# Designing an antibody against Cas2

The target was the CRISPR-associated endoribonuclease Cas2 from a Thermoplasmatota archaeon. Its site comprised two helices and an adjoining loop and strand, with basic and hydrophobic side chains close together.

Target sequence: MYVVVVYDADSHEREIIRAILMRRLHWIQNSVFAGEVTQVAAKDLRDSLTKFVQESKVTFWMFDRKPDTFQIGTQDDEESIFM

Starting antibody Fv: VH: EVQLVESGGGLVQPGGSLRLSCAASGFTLSDADIHWVRQAPGKGLEWVAVIYLEVNKTAYADSVKGRFTISADTSKNTAYLQMNSLRAEDTAVYYCARDLSISIRGLDYWGQGTLVTVSS VL: DIQMTQSPSSLSASVGDRVTITCRASQDISDYLAWYQQKPGKAPKLLIYSASSLQSGVPSRFSGSGSGTDFTLTISSLQPEDFATYYCQQTLIPPFTFGQGTKVEIK

The prefixes H: and L: mark the antibody's heavy and light chains, and unprefixed residues belong to the target. Numbering runs sequentially along each chain, without a standard antibody scheme. All structures and binding outcomes here were computed, and none was checked by experiment. Each candidate was compared with the parent sequence, meaning the best design up to that point.

## 1. L:p.Tyr32Ile + L:p.Leu92Phe

In CDR-L1, L:Tyr32 hydrogen-bonded to Ser48 and lay against Ser48, Lys51 and Phe52. L:Leu92 of CDR-L3 also touched Phe52. Computed binding went down sharply, and the parent sequence stayed. The model could not place this antibody reliably, so no contacts explained the loss. Reshaping two neighbours of Phe52 at once may have spoiled the fit.

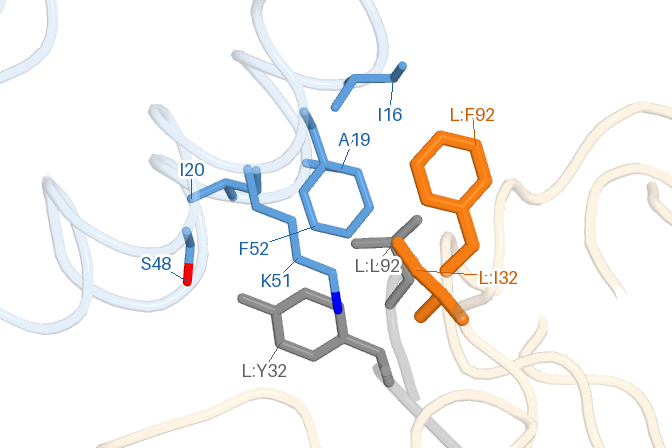
L:p.Tyr32Ile + L:p.Leu92Phe near Ile16, Ser48, Lys51 and Phe52, with old side chains gray, new ones orange and target residues blue. Throughout, dashed lines are the polar contacts of just the one model drawn; a bond that most other predictions lack is treated as absent in the text.

## 2. H:p.Glu54Ser + L:p.Thr91Val

H:Glu54 of CDR-H2 formed a salt bridge with Arg24, while L:Thr91 of CDR-L3 only grazed Arg23. Predicted binding was stronger, and both mutations were carried forward. H:Ser54 brushed Arg23, Arg24 and His26, and L:Val91 made no stable contact. These contacts did not explain the gain, but the salt bridge was evidently dispensable. Exposed ion pairs often contribute little, because water solvates both partners well.

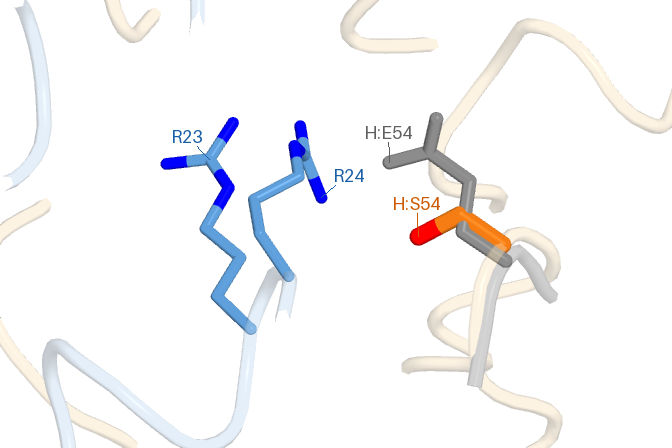
H:p.Glu54Ser beside Arg23 and Arg24.

## 3. H:p.Lys57Gln + H:p.Ser103Ile + L:p.Tyr32Val

H:Lys57 of CDR-H2 skimmed Met22, H:Ser103 of CDR-H3 had no lasting contact, and L:Tyr32 engaged Ser48, Lys51 and Phe52. This candidate was superior by the score and became the parent sequence.

H:Gln57 hydrogen-bonded to the backbone of Met22, Leu25 and Trp27. Its amide, both donor and acceptor, plausibly suited these exposed peptide groups. H:Ile103 remained unengaged, and L:Val32 kept only Phe52. Nearby, L:Leu92 gained Ile20, and L:Ile93 gained Glu15 and Ile16. Either the new bonds or this wider packing could have helped.

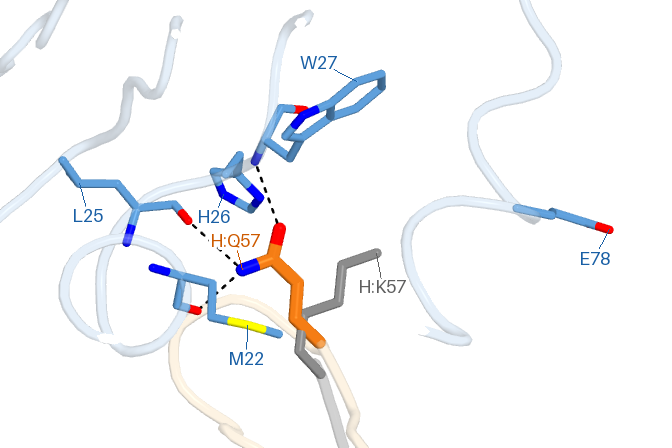
H:p.Lys57Gln with Met22, Leu25, His26 and Trp27.

## 4. H:p.Tyr52Leu + H:p.Val55Thr

Within CDR-H2, H:Tyr52 covered Met22 and Arg23, and H:Val55 rested on Arg24, Leu25 and His26. The pair was predicted to be severely damaging and was discarded.

H:Thr55 kept the valine's partners, but H:Leu52 exchanged Met22 for Phe82. New contacts formed with the target's C-terminus, while H:Gln57 lost Trp27, L:Leu92 lost Ile20 and L:Ile93 lost Ala19. The antibody may have shifted without the broad aromatic ring.

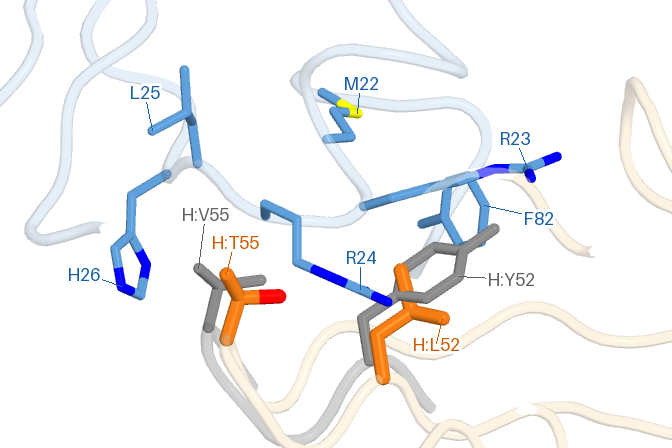
H:p.Tyr52Leu + H:p.Val55Thr among residues Met22 to His26 and Phe82.

## 5. H:p.Thr58Leu + H:p.Ser101Trp + L:p.Ser30Met

H:Thr58 lightly touched Met22, Ile81 and Met83. H:Ser101 shared a backbone hydrogen bond with Arg24, and L:Ser30 sat against Phe52. Predicted binding was weaker, so none was kept.

H:Leu58 made only glancing contacts, and H:Trp101 lost the hydrogen bond. L:Met30 reached Ile16 as well as Phe52, but L:Leu92 lost Ile20 and Phe52, and L:Ile93 lost Ile16. The longer methionine may have competed with CDR-L3 for that surface.

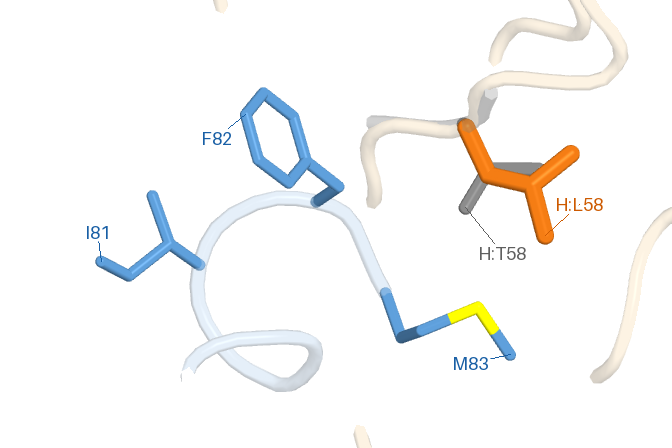
H:p.Thr58Leu near Ile81, Phe82 and Met83.

## 6. H:p.Gln57Val + H:p.Ile104Pro

H:Gln57 bonded to the backbone of Met22, Leu25 and Trp27, and H:Ile104 of CDR-H3 leaned on Arg23. By the model, this candidate was far less likely to bind, and it was dropped.

H:Val57, lacking a polar side chain, merely brushed Met22. H:Pro104 still touched Arg23, H:Ile102 gained Arg24 and Leu45, and L:Ile93 lost Ala19. The missing hydrogen bonds were a likely cost, although proline could also have constrained the loop.

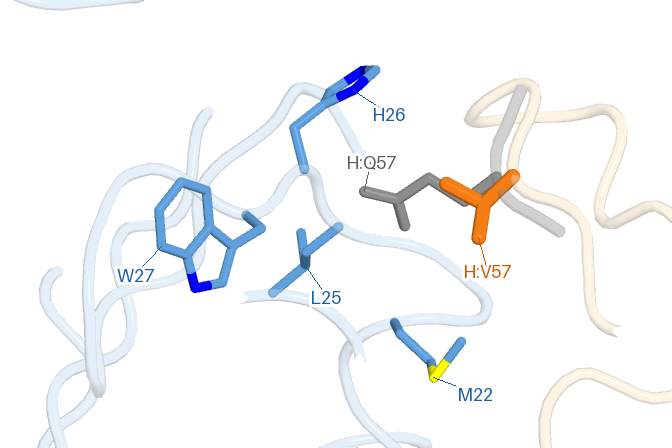
H:p.Gln57Val facing Met22, Leu25, His26 and Trp27.

## 7. H:p.Ser101Asp + H:p.Ile103Arg

In CDR-H3, H:Ser101 had its backbone bond with Arg24, whereas H:Ile103 had no regular partner. Computed binding was essentially unchanged, and the parent sequence stood. H:Asp101 lost the bond and approached the like-charged Asp44, while H:Arg103 lay against Asp44 without a salt bridge. The opposing charges may have offset each other, or these positions may have mattered little.

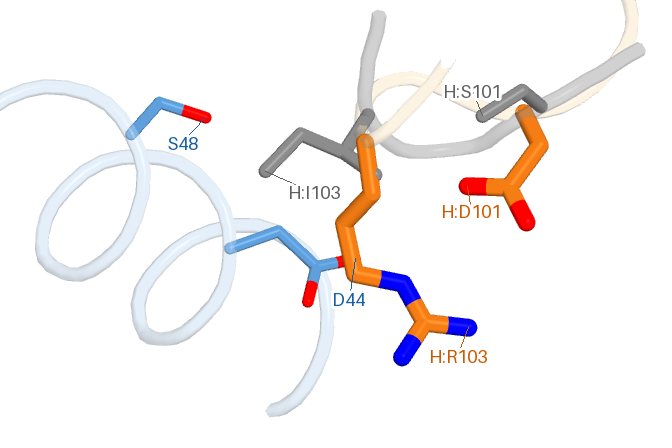
H:p.Ser101Asp + H:p.Ile103Arg near Asp44 and Ser48.

## 8. H:p.Gln57Asn + H:p.Ile103Lys + L:p.Val91Tyr

H:Gln57 held the target backbone and H:Ile103 was free. In this parent sequence, L:Val91 had a backbone hydrogen bond with Arg23. The mutations were predicted to be tolerated, but offered no gain and were not adopted.

H:Asn57 retained Met22 and Leu25 but not Trp27, suggesting that a shorter amide could do most of the job. H:Lys103 grazed Asp44. L:Tyr91 preserved the bond with Arg23 despite its bulk.

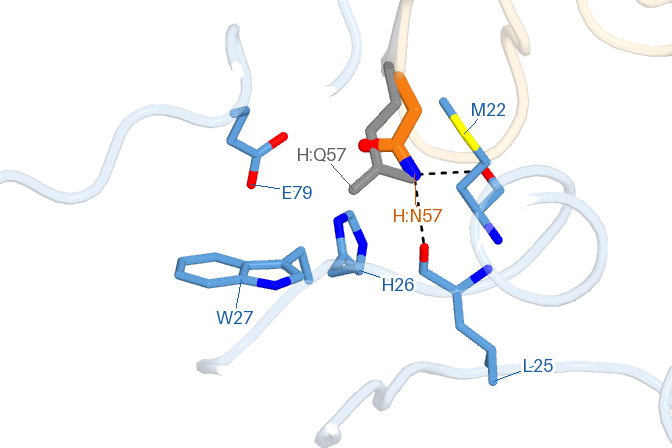
H:p.Gln57Asn alongside Met22, Leu25, His26 and Trp27.

## 9. H:p.Val55Ser + L:p.Gln27Leu + L:p.Ser30Thr

H:Val55 contacted Arg24, Leu25 and His26. In CDR-L1, L:Gln27 skimmed His12 and L:Ser30 touched Phe52. The candidate proved inferior by the score and was set aside.

H:Ser55 hydrogen-bonded to the backbone of Met22 and Arg23 and had a backbone bond with His26, but H:Gln57 lost all its bonds to that segment. L:Leu27 was disengaged, and L:Thr30 kept Phe52. The new polar contacts seemed to displace the existing ones instead of adding to them.

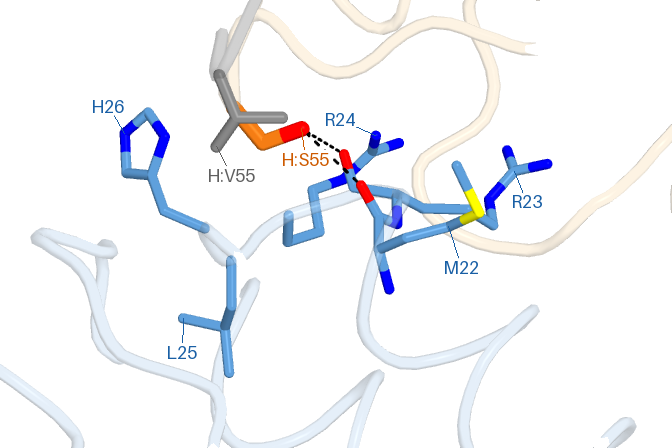
H:p.Val55Ser against the segment from Met22 to His26.

## 10. L:p.Val91Gln + L:p.Leu92Met

L:Val91 had its backbone bond with Arg23. L:Leu92 had one too, and nestled among Ile16, Ile20 and Phe52. Computed binding went down, leaving the parent sequence in place. Both bonds disappeared, and L:Met92 kept Ile16 and Phe52 but missed Ile20. Branched leucine probably filled this hydrophobic patch better than flexible methionine, though the glutamine may have shared responsibility.

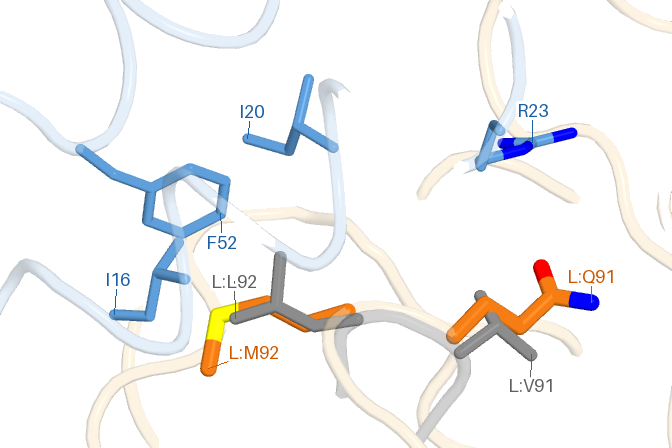
L:p.Val91Gln + L:p.Leu92Met with Ile16, Ile20, Arg23 and Phe52.

## 11. H:p.Ile103Thr + H:p.Ile104Leu

H:Ile103 had no persistent contact, and its neighbour H:Ile104 rested on Arg23. Predicted binding stayed about level, so the parent sequence was retained. H:Thr103 grazed Arg23, and H:Leu104 lay against it as isoleucine had. With so similar an interface, little difference was to be expected.

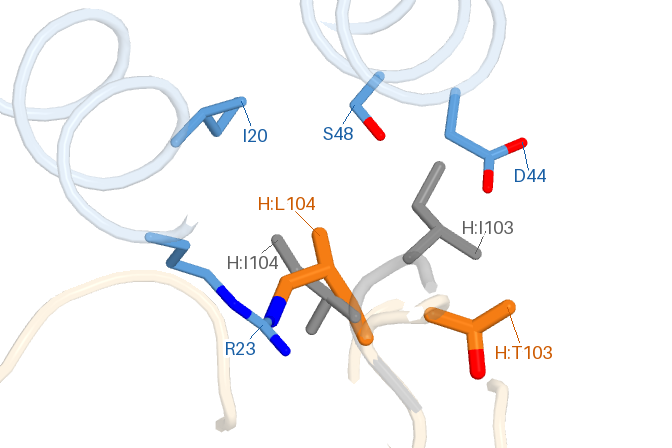
H:p.Ile103Thr + H:p.Ile104Leu near Ile20, Arg23, Asp44 and Ser48.

## 12. L:p.Gln27Ser + L:p.Ile29Val

These CDR-L1 residues were peripheral, with L:Gln27 brushing His12 and L:Ile29 brushing Phe52. The model judged the candidate less likely to bind, and it was rejected. L:Ser27 lost its faint contact, while L:Val29 kept its own. Such small differences did not account for the decline, though a smaller residue at L:29 might have loosened the loop's internal packing.

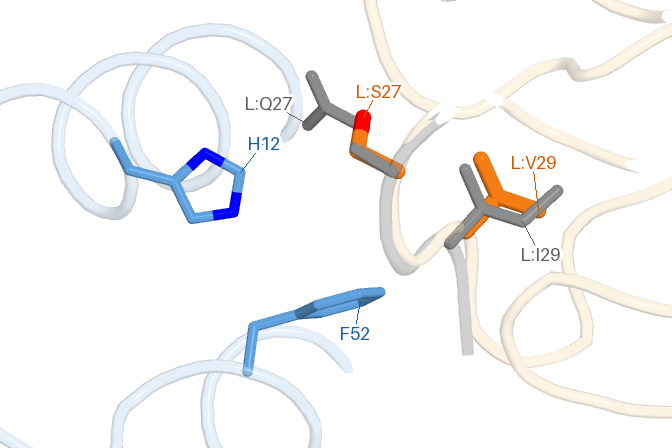
L:p.Gln27Ser + L:p.Ile29Val near His12 and Phe52.

## 13. H:p.Ser54Gly + H:p.Gln57Arg

By this stage H:Ser54 hydrogen-bonded to the backbone of Arg23, and H:Gln57 to that of Met22, Leu25 and Trp27. The mutations were predicted to be damaging and were not kept.

H:Gly54 made no stable contact. H:Arg57 preserved the Met22 and Leu25 bonds, but H:Tyr52 lost Met22 and L:Ile93 lost Ala19. Candidate 8 had managed without the Trp27 bond, so the missing serine hydroxyl or arginine's bulk and charge seemed likelier causes.

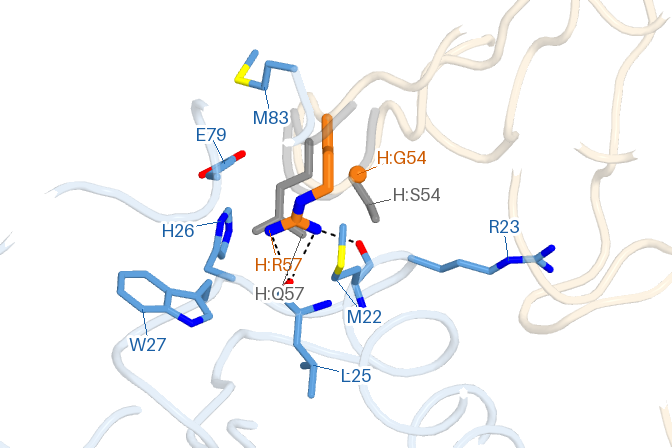
H:p.Ser54Gly + H:p.Gln57Arg with Met22, Arg23, Leu25 and Trp27.

## 14. H:p.Tyr52Met + L:p.Val32Phe

H:Tyr52 spanned Met22 and Arg23, while L:Val32 touched Phe52. Predicted binding weakened, and the parent sequence remained. L:Phe32 added Ser48, but H:Met52 held only Arg23, and H:Gln57 lost Trp27. This echoed candidate 4, suggesting that the ring of H:Tyr52 both covered Met22 and helped position CDR-H2.

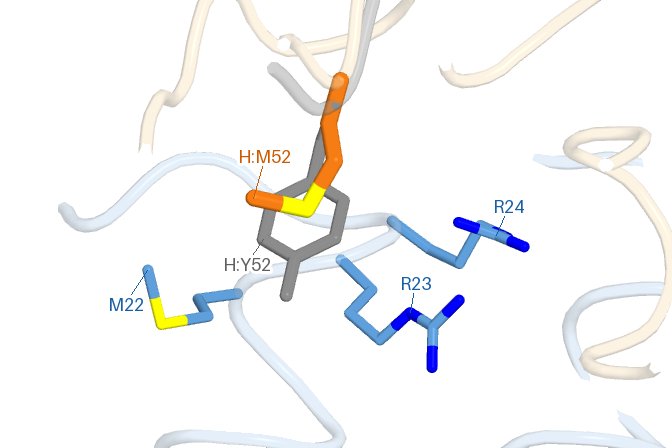
H:p.Tyr52Met beside Met22, Arg23 and Arg24.

## 15. L:p.Val91Ser + L:p.Ile93Pro + L:p.Phe96Arg

In CDR-L3, L:Val91 had its backbone bond with Arg23, L:Ile93 lay across Glu15, Ile16 and Ala19, and L:Phe96 grazed Arg23. Computed binding dropped steeply, and all three were discarded.

L:Ser91 lost contact, L:Pro93 only skimmed Ala19, and L:Leu92 lost Ile16. L:Arg96 placed a positive charge beside Arg23. Lost packing and charge repulsion probably acted together.

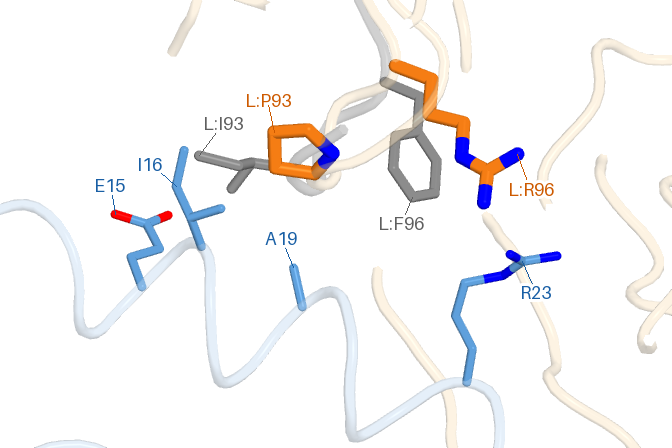
L:p.Ile93Pro + L:p.Phe96Arg near Glu15, Ile16, Ala19 and Arg23.

## 16. H:p.Ile104Leu + L:p.Asp28Tyr

H:Ile104 rested on Arg23, and L:Asp28 of CDR-L1 had no consistent partner. The pair was predicted to be advantageous and gave the new parent sequence.

H:Leu104 now contacted Ile20 and Ser48, H:Ile103 took up Arg23, and L:Tyr28 settled against Phe52, although L:Ile93 lost Ala19. The same leucine had brought no gain in candidate 11, which hinted that the added aromatic contact mattered. There, however, it had been paired with H:Thr103, so neither mutation was isolated.

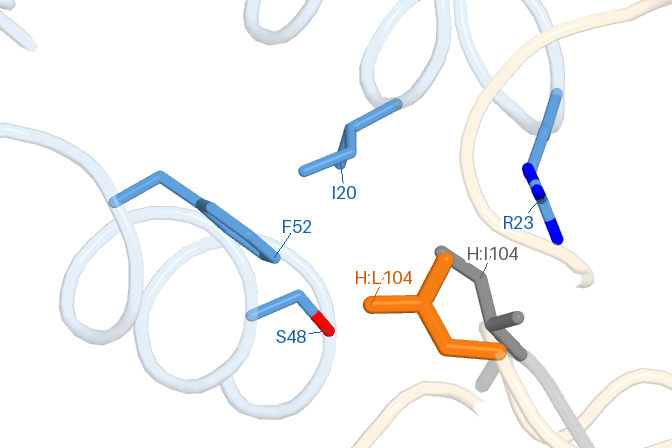
H:p.Ile104Leu among Ile20, Arg23, Ser48 and Phe52.

## 17. H:p.Tyr52Arg + L:p.Leu92Glu

H:Tyr52 covered Met22 and Arg23, and L:Leu92 sat among Ile16, Ile20 and Phe52. The candidate was far inferior by the score and was rejected. No dependable binding arrangement emerged, so any explanation rested on chemistry alone. Arginine would have faced the like-charged Arg23, and glutamate would have carried a charge into a hydrophobic patch.

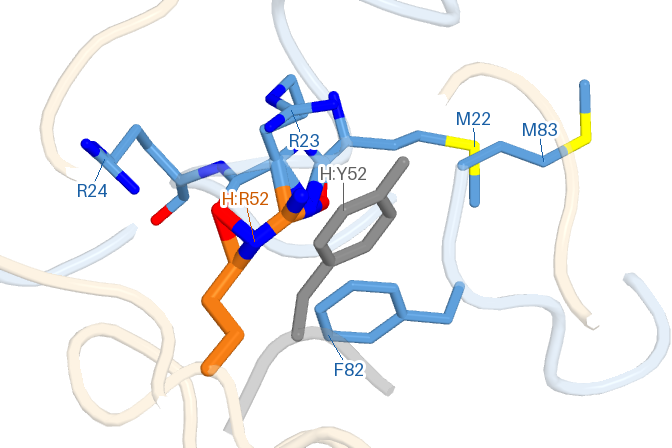
H:p.Tyr52Arg near Met22, Arg23, Arg24 and Phe82.

## The final design and the target's preferences

Candidate 16 was the best overall, with a confidently modelled interface and much stronger predicted binding than the start. It carried H:p.Glu54Ser + H:p.Lys57Gln + H:p.Ser103Ile + H:p.Ile104Leu + L:p.Asp28Tyr + L:p.Tyr32Val + L:p.Thr91Val.

Final sequence: VH: EVQLVESGGGLVQPGGSLRLSCAASGFTLSDADIHWVRQAPGKGLEWVAVIYLSVNQTAYADSVKGRFTISADTSKNTAYLQMNSLRAEDTAVYYCARDLSIILRGLDYWGQGTLVTVSS VL: DIQMTQSPSSLSASVGDRVTITCRASQYISDVLAWYQQKPGKAPKLLIYSASSLQSGVPSRFSGSGSGTDFTLTISSLQPEDFATYYCQQVLIPPFTFGQGTKVEIK

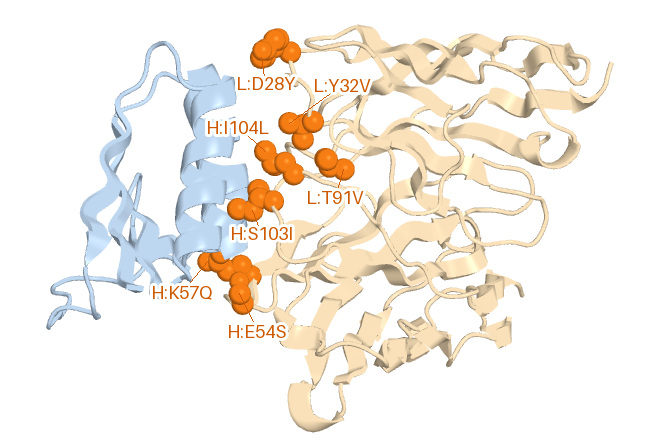
The whole final complex, with the target pale blue, the antibody pale orange and side chains that differ from the start as orange spheres.

Because mutations came in groups, the preference at any one position remained an inference. Along the segment from Met22 to Trp27, the predictions favored an aromatic ring at H:52, a small hydroxyl at H:54, a nonpolar valine at H:55 and an amide at H:57 to bond with the target backbone.

On the helices, they favored hydrophobic coverage. L:Leu92 occupied the patch of Ile16, Ile20 and Phe52, L:Ile93 covered Glu15 and Ile16, and H:Leu104 met Ile20 and Ser48. L:Tyr28, L:Ser30 and L:Val32 surrounded Phe52. Salt bridges persisted from H:Asp33 to Arg24 and from L:Asp31 to Lys51, though neither was tested. H:103 accepted varied side chains in the combinations tried.

The predictions argued against replacing H:Tyr52 or L:Leu92, removing hydrogen bonding at H:57, placing positive charge beside Arg23, or adding contacts that displaced established ones.